# Nanobody design against an alphaproteobacterial carrier domain

A serine at the start of a helix marks this site on the target, a carrier domain-containing protein from Alphaproteobacteria. Every structure and binding outcome here comes from prediction, and nothing has been measured.

Target: MDSTAATDPDAVKERILELARVILKCESVGSQDHFLDLGGDSLVAPVLAGRIETEFGTRPEMEDIFTRSFGELAELVSAASASRR

Starting nanobody (VHH): EVQLVESGGGVVQPGGSLRLSCAASGFTGIFDLMYWYRQAAGIERELIASISSDGRTDYVDSVKGRFTISRDNSENTMYLQMNSLRAEDTGLYYCAAMRIYRGRYSVDTYWGQGTLVTVSS

Co-folded model of the target and the binder:
């Protein structure tokens, strides 16, 4: 069942928001939020990237973590994960 | 202009060690993040180790316990000590350094040219 969740864009987004919430120790994380605005820093960024890789088989670029909203990041991860077999 | 230059690559046998260096010039501050990627032929580059300006480190599982990243902020130089090398460690090793501009959601990222590591018997 996890592979179906990996190809569903809404499920990927919800999971990435939850990963960010836990890692950044926030009450909530929305798709318009940015990593840097929620207390993210250069130590935490690789941790988030690693968890995304573990769950979806693709690691986002460090630049994307620092510059994109979580919604945009989820779109990139969903697209890269779907191109895997 | 900012330039990153890697050195220390070469050919080693499995189980061997190499120490890579990445020297930055043209920059007088301290980078927020420095990190190493590697790229095997025909494969996307992978992040392997990173180090923050205050020395906190992170590693991917495949290199934990074998590789050690460090940096010398006074010399704007980063190092990667690679021990217990394996054939699958073969590839081009790139250093990168990043300045983070909080509030604008932007970064400046600088890349080196790469240094080749070949692990073969």
């Amino acid at each position: 069942m996890d592979s179906t969740a990996a190809t569903d864009p809404d499920a990927v987004k919800e999971r990435i928001l939850e990963l960010a919430r836990v890692i950044l120790k926030c009450e909530s994380v929305g798709s318009q939020d940015h990593f840097l605005d929620l207390g993210g820093d250069s130590l935490v960024a690789p941790v988030l990237a690693g968890r995304i890789e573990t769950e979806f088989g693709t690691r986002p670029e460090m630049e994307d973590i620092f510059t994109r909203s979580f919604g945009e990041l989820a779109e990139l991860v969903s697209a890269a994960s779907a191109s895997r077999r | 202009e900012v330039q990153l230059v890697e050195s220390g690559g070469g050919v080693v046998q499995p189980g061997g060690s190499l120490r890579l260096s990445c020297a930055a010039s043209g920059f007088t501050g301290i980078f927020d993040l420095m990190y190493w990627y590697r790229q095997a032929a025909g494969i996307e580059r992978e992040l392997i180790a990173s180090i923050s300006s205050d020395g906190r480190t992170d590693y991917v599982d495949s290199v934990k316990g074998r590789f050690t990243i460090s940096r010398d902020n006074s010399e704007n130089t980063m190092y990667l000590q690679m021990n217990s090398l394996r054939a699958e460690d073969t590839g081009l090793y790139y250093c990168a350094a990043m300045r983070i501009y909080r509030g604008r959601y932007s970064v400046d990222t600088y890349w080196g040219q790469g240094t080749l590591v070949t692990v073969s018997s």

That serine is target S42. Each design mutates the incumbent, the best nanobody so far, and is compared with it. Residues belong to the nanobody unless marked as the target's.

1. Applied to the starting nanobody, S52A+Y105R is predicted to benefit binding. In CDR3, Y105 lies against target H34, D37 and T67 and hydrogen-bonds to the aspartate. R105 keeps the histidine contact and makes a salt bridge with that aspartate. In CDR2, A52 grazes target L43 as well as S42. Charge pairing and a less polar side chain may both help, but this design cannot separate them. Both mutations carry forward.

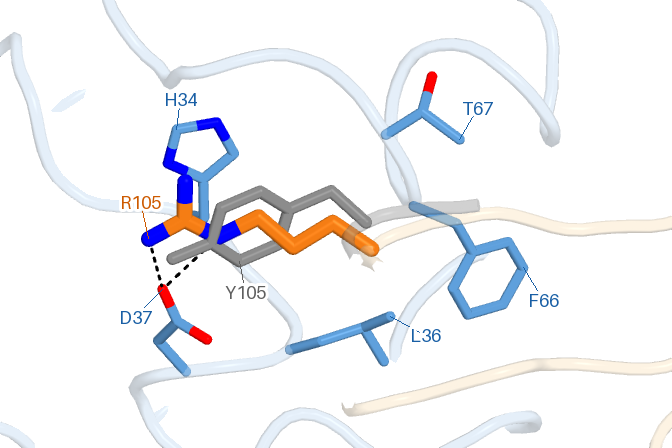
Y105R is shown with the old side chain in gray, the new one in orange, and target H34, L36, D37, F66 and T67 in blue. Only one of the repeated predictions is pictured each time, with dashes for its possible hydrogen bonds; some don't hold up in repeat predictions, and the text doesn't count them.

2. Prediction places R102W+V107L far below the incumbent. In CDR3, R102 hydrogen-bonds to the backbone of target L36 and G40, while V107 rests on target E63, F66 and T67. The mutant cannot be placed reliably, so lost hydrogen bonds and crowding are only possible causes.

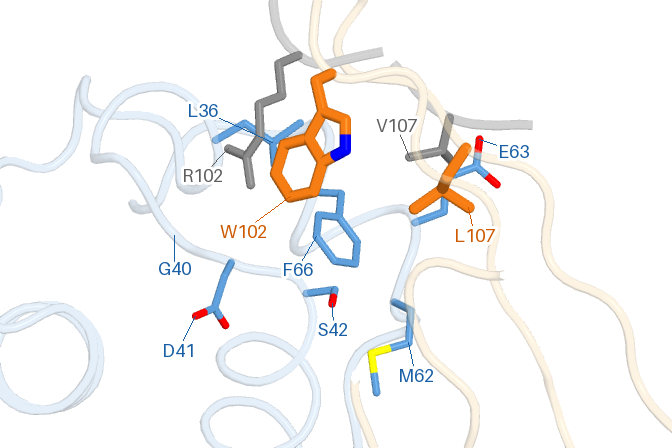
R102W+V107L is shown with target L36, G40, E63 and F66 among the nearby residues.

3. For D32G, the computed result is a loss in binding relative to the incumbent. This CDR1 position keeps its backbone hydrogen bond to target S42, though S50 loses contact with target P46. The local contacts do not explain the result, but glycine may loosen the loop.

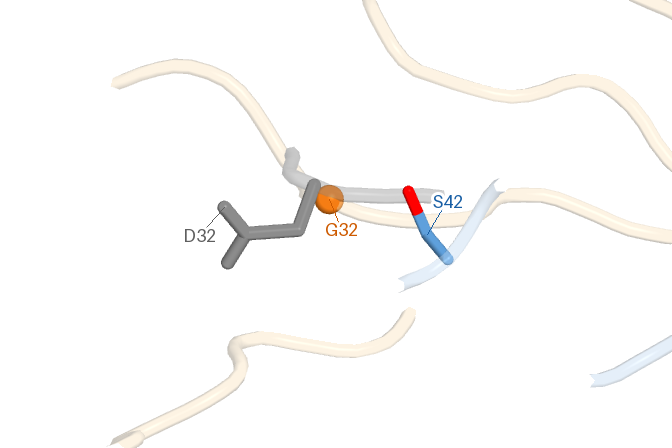
D32G is shown beside target S42.

4. On this prediction, R56V would make binding weaker. R56 in CDR2 lies against target L43 and forms a salt bridge with target D41. Valine keeps only the leucine contact, which suggests that the charge matters. S50 and I100 also lose their contacts with target P46 and S42, respectively.

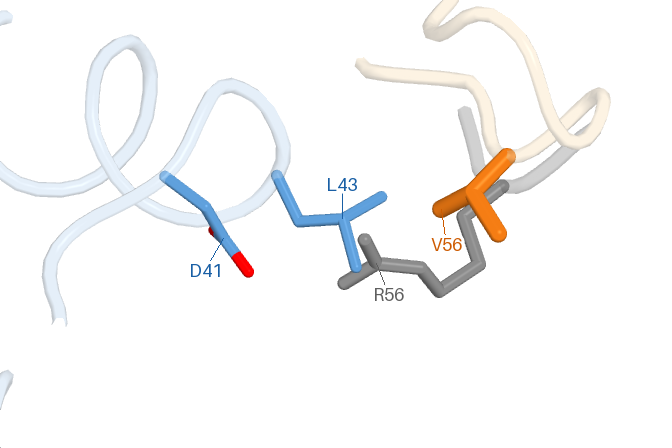
R56V is shown with target D41 and L43.

5. D58S+S106Q is predicted to be highly detrimental to binding. D58 in CDR2 rests on target L43, whereas the shorter serine only grazes target P46. Position 106 in CDR3 brushes target T67 either way. The R56 salt bridge to target D41 disappears and may contribute, but neither mutation can be blamed alone.

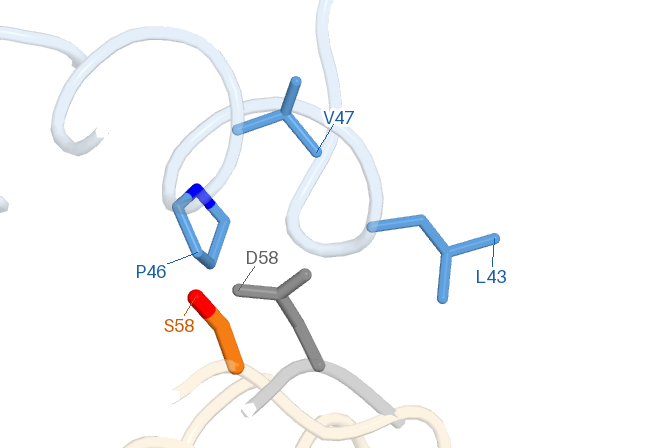
D58S is shown with target L43, P46 and V47.

6. Modelling puts S50F far below the incumbent. S50 in CDR2 sits against target P46, and phenylalanine reaches target L43 as well. Despite the added nonpolar contact, the ring is probably too bulky for this spot.

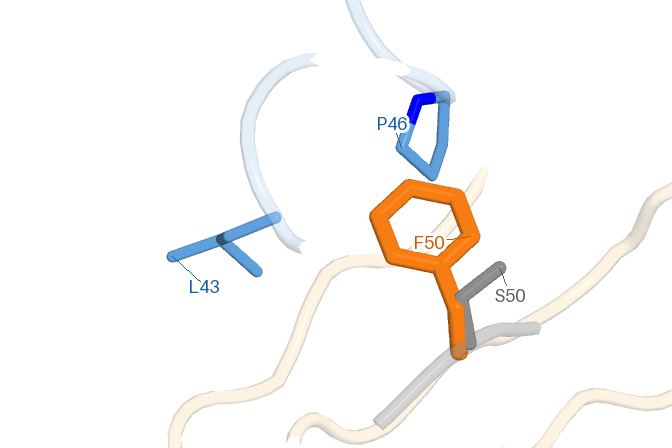
S50F is shown with target L43 and P46.

7. With S50L, predicted binding shows a loss against the incumbent. Leucine still meets target P46, but R56 loses its salt bridge to target D41 and I100 leaves target S42. A larger side chain may shift the nanobody on the site.

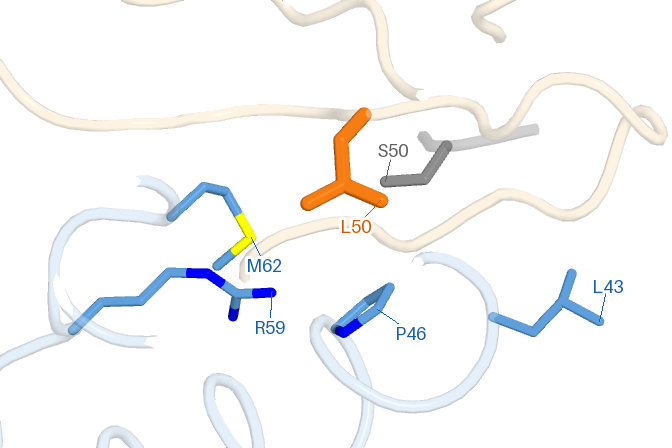
S50L is shown with target L43, P46, R59 and M62.

8. As modelled, S50Y+R102K would make binding much weaker. Tyrosine stays on target P46. Lysine touches target L36 but lacks arginine's hydrogen bonds to the target backbone, and the D32 backbone bond to target S42 also goes. Bulk at 50 and the missing guanidinium group could each contribute.

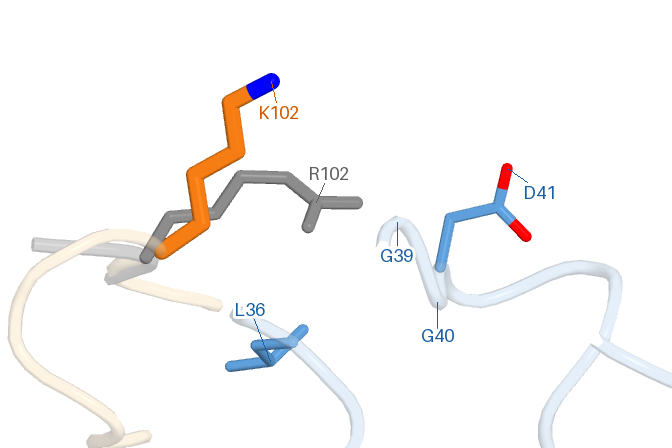
R102K is shown with target L36, G39, G40 and D41.

9. Applied to the incumbent, I100W is predicted to harm binding severely. I100 in CDR3 nestles among target L36, S42 and F66, a largely nonpolar patch. No dependable arrangement emerges with tryptophan, perhaps because its rings do not fit.

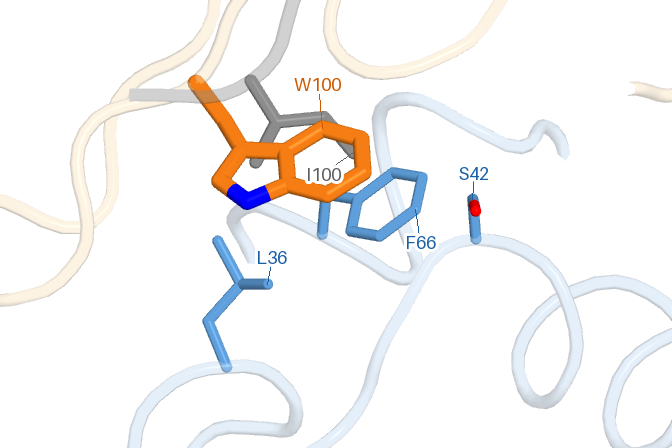
I100W is shown with target L36, S42 and F66.

10. Computation ranks R56K+R105K far below the incumbent. K105 keeps the contact with target H34 and the salt bridge to target D37. K56 touches target L43 but no longer pairs with target D41. Positive charge alone seems insufficient at one or both positions, possibly because lysine lacks arginine's reach and hydrogen-bonding geometry.

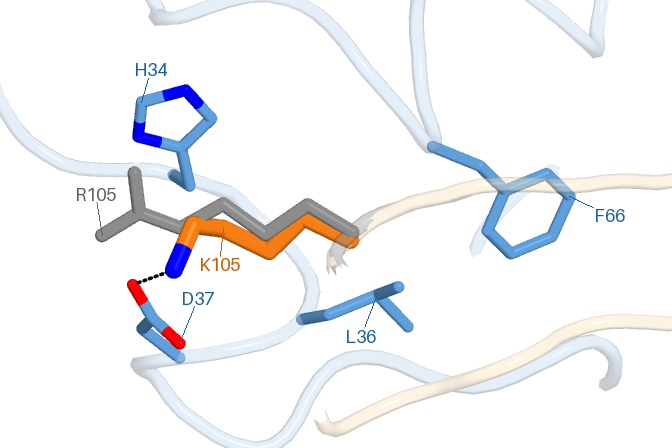
R105K is shown with target H34, L36, D37 and F66.

11. For D58E, the predicted binding result is parity with the incumbent. The longer acid stays on target L43 and adds target V47, while framework R45 loses its salt bridge to target E61. These changes may offset each other, and D58 is retained.

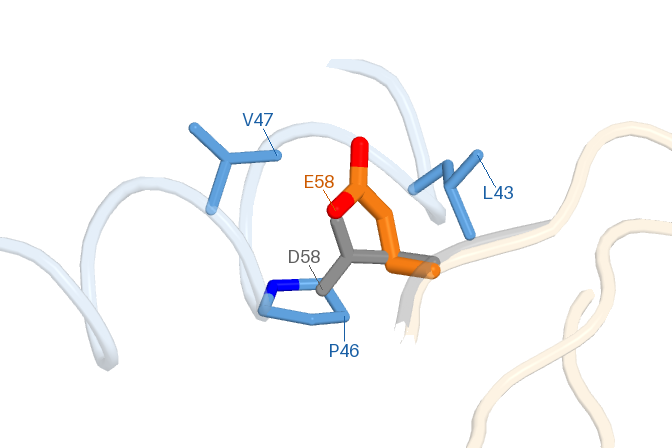
D58E is shown with target L43, P46 and V47.

12. R56I is expected to make binding weaker. Like valine, isoleucine keeps the contact with target L43 but cannot pair with target D41. A new hydrogen bond from framework Y37 to target E61 apparently does not compensate.

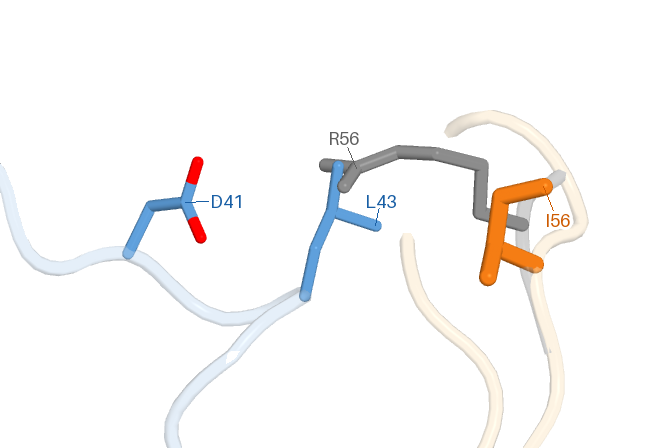
R56I is shown with target D41 and L43.

13. Y35M is predicted to be beneficial for binding. Y35 in CDR1 presses on target M62, which the new methionine only brushes. D58 gains contact with target P46, and R45 loses its salt bridge to target E61. These contacts do not explain the gain, though a slimmer, flexible side chain may let the surfaces settle together. Y35M carries forward.

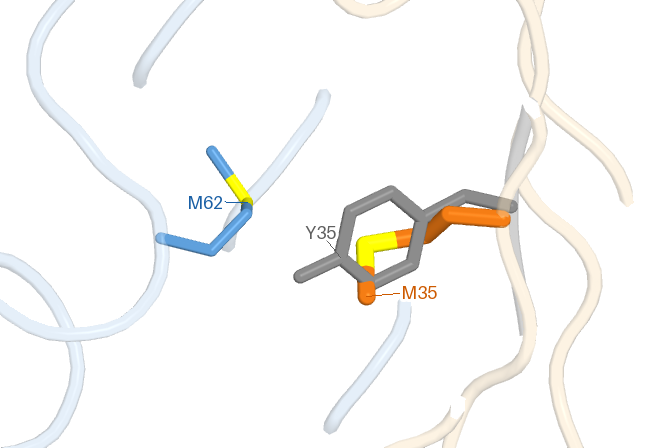
Y35M is shown beside target M62.

14. Prediction places the reversion A52S below the incumbent. A52 now rests against target L43, whereas serine only skims target S42, and the R56 salt bridge to target D41 is lost. This isolates one mutation from design 1 and suggests that a methyl group suits the leucine better than a hydroxyl does.

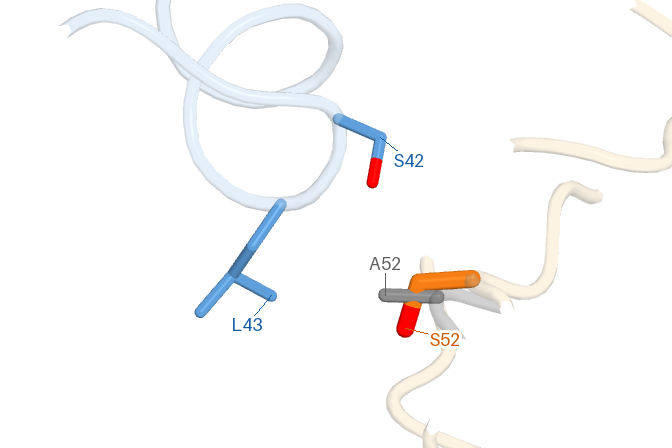
A52S is shown with target S42 and L43.

15. For I30T+R56V, modelled binding shows a loss relative to the incumbent. Position 30 in CDR1 makes no lasting target contact with either side chain. V56 again keeps target L43 and gives up target D41, the likelier cause given design 4.

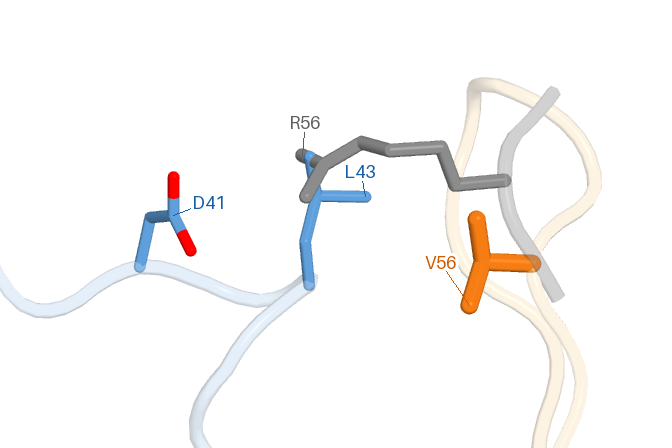
R56V is shown with target D41 and L43.

16. On this prediction, D32N+I100M would make binding much weaker. N32 preserves the backbone hydrogen bond to target S42. M100 keeps target L36 and F66 but trades target S42 for D41. Losing isoleucine's branched shape or aspartate's charge could matter, and the contacts do not settle which.

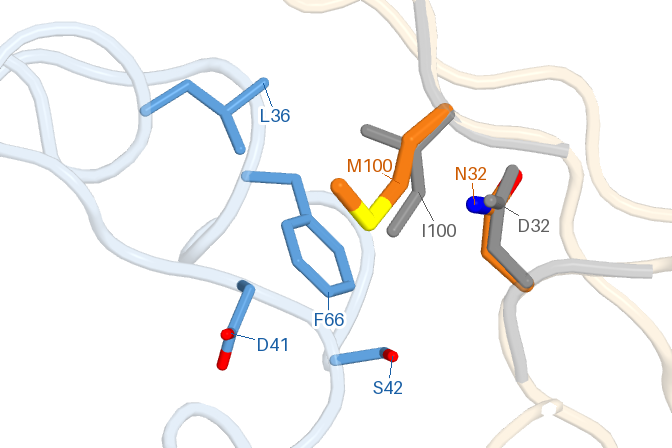
D32N+I100M is shown with target L36, D41, S42 and F66.

17. Applied to the incumbent, I30T+R99K is predicted to be neutral for binding. Neither position 30 in CDR1 nor 99 in CDR3 touches the target consistently, before or after, which may explain the tolerance. M98 gains contact with target E63, but the incumbent stays.

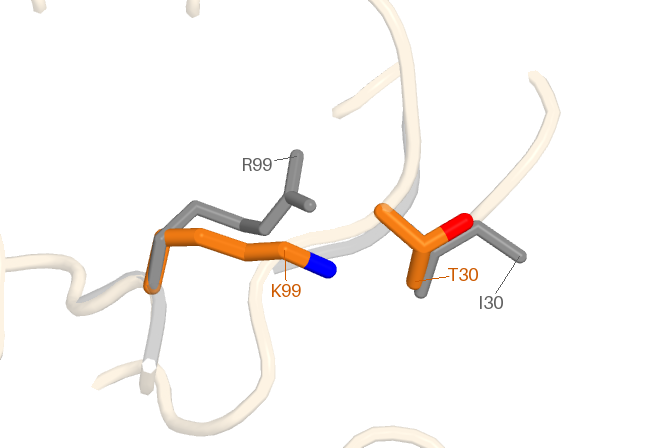
I30T+R99K is shown with no target residue close enough to draw.

The best design overall is design 13, carrying Y35M+S52A+Y105R. It is predicted to bind far better than the starting nanobody, with moderate confidence in the modelled interface.

Final nanobody: EVQLVESGGGVVQPGGSLRLSCAASGFTGIFDLMMWYRQAAGIERELIASIASDGRTDYVDSVKGRFTISRDNSENTMYLQMNSLRAEDTGLYYCAAMRIYRGRRSVDTYWGQGTLVTVSS

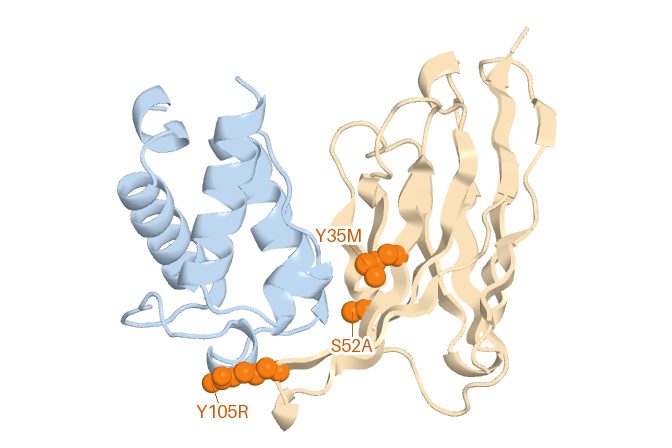
The final complex is shown with the target in pale blue, the nanobody in pale orange, and the Y35M+S52A+Y105R side chains as orange spheres.

The predictions favor a nonpolar center flanked by arginines. M98, I100 and V107 in CDR3 join L33 in CDR1 around target F66, with I100 also covering target L36 and S42. R56 pairs with target D41, R105 pairs with target D37, and R102 hydrogen-bonds to the backbone of target L36 and G40. Further hydrogen bonds join the D32 backbone to target S42 and T109 to target E63.

They also favor small side chains facing target P46 and L43 (serine at 50, alanine at 52), methionine over tyrosine at 35, and aspartate over glycine at 32, while either acid serves at 58. On this evidence, avoid bulk at 50, tryptophan at 100 and purely nonpolar side chains at 56, and do not assume that lysine can replace the interface arginines.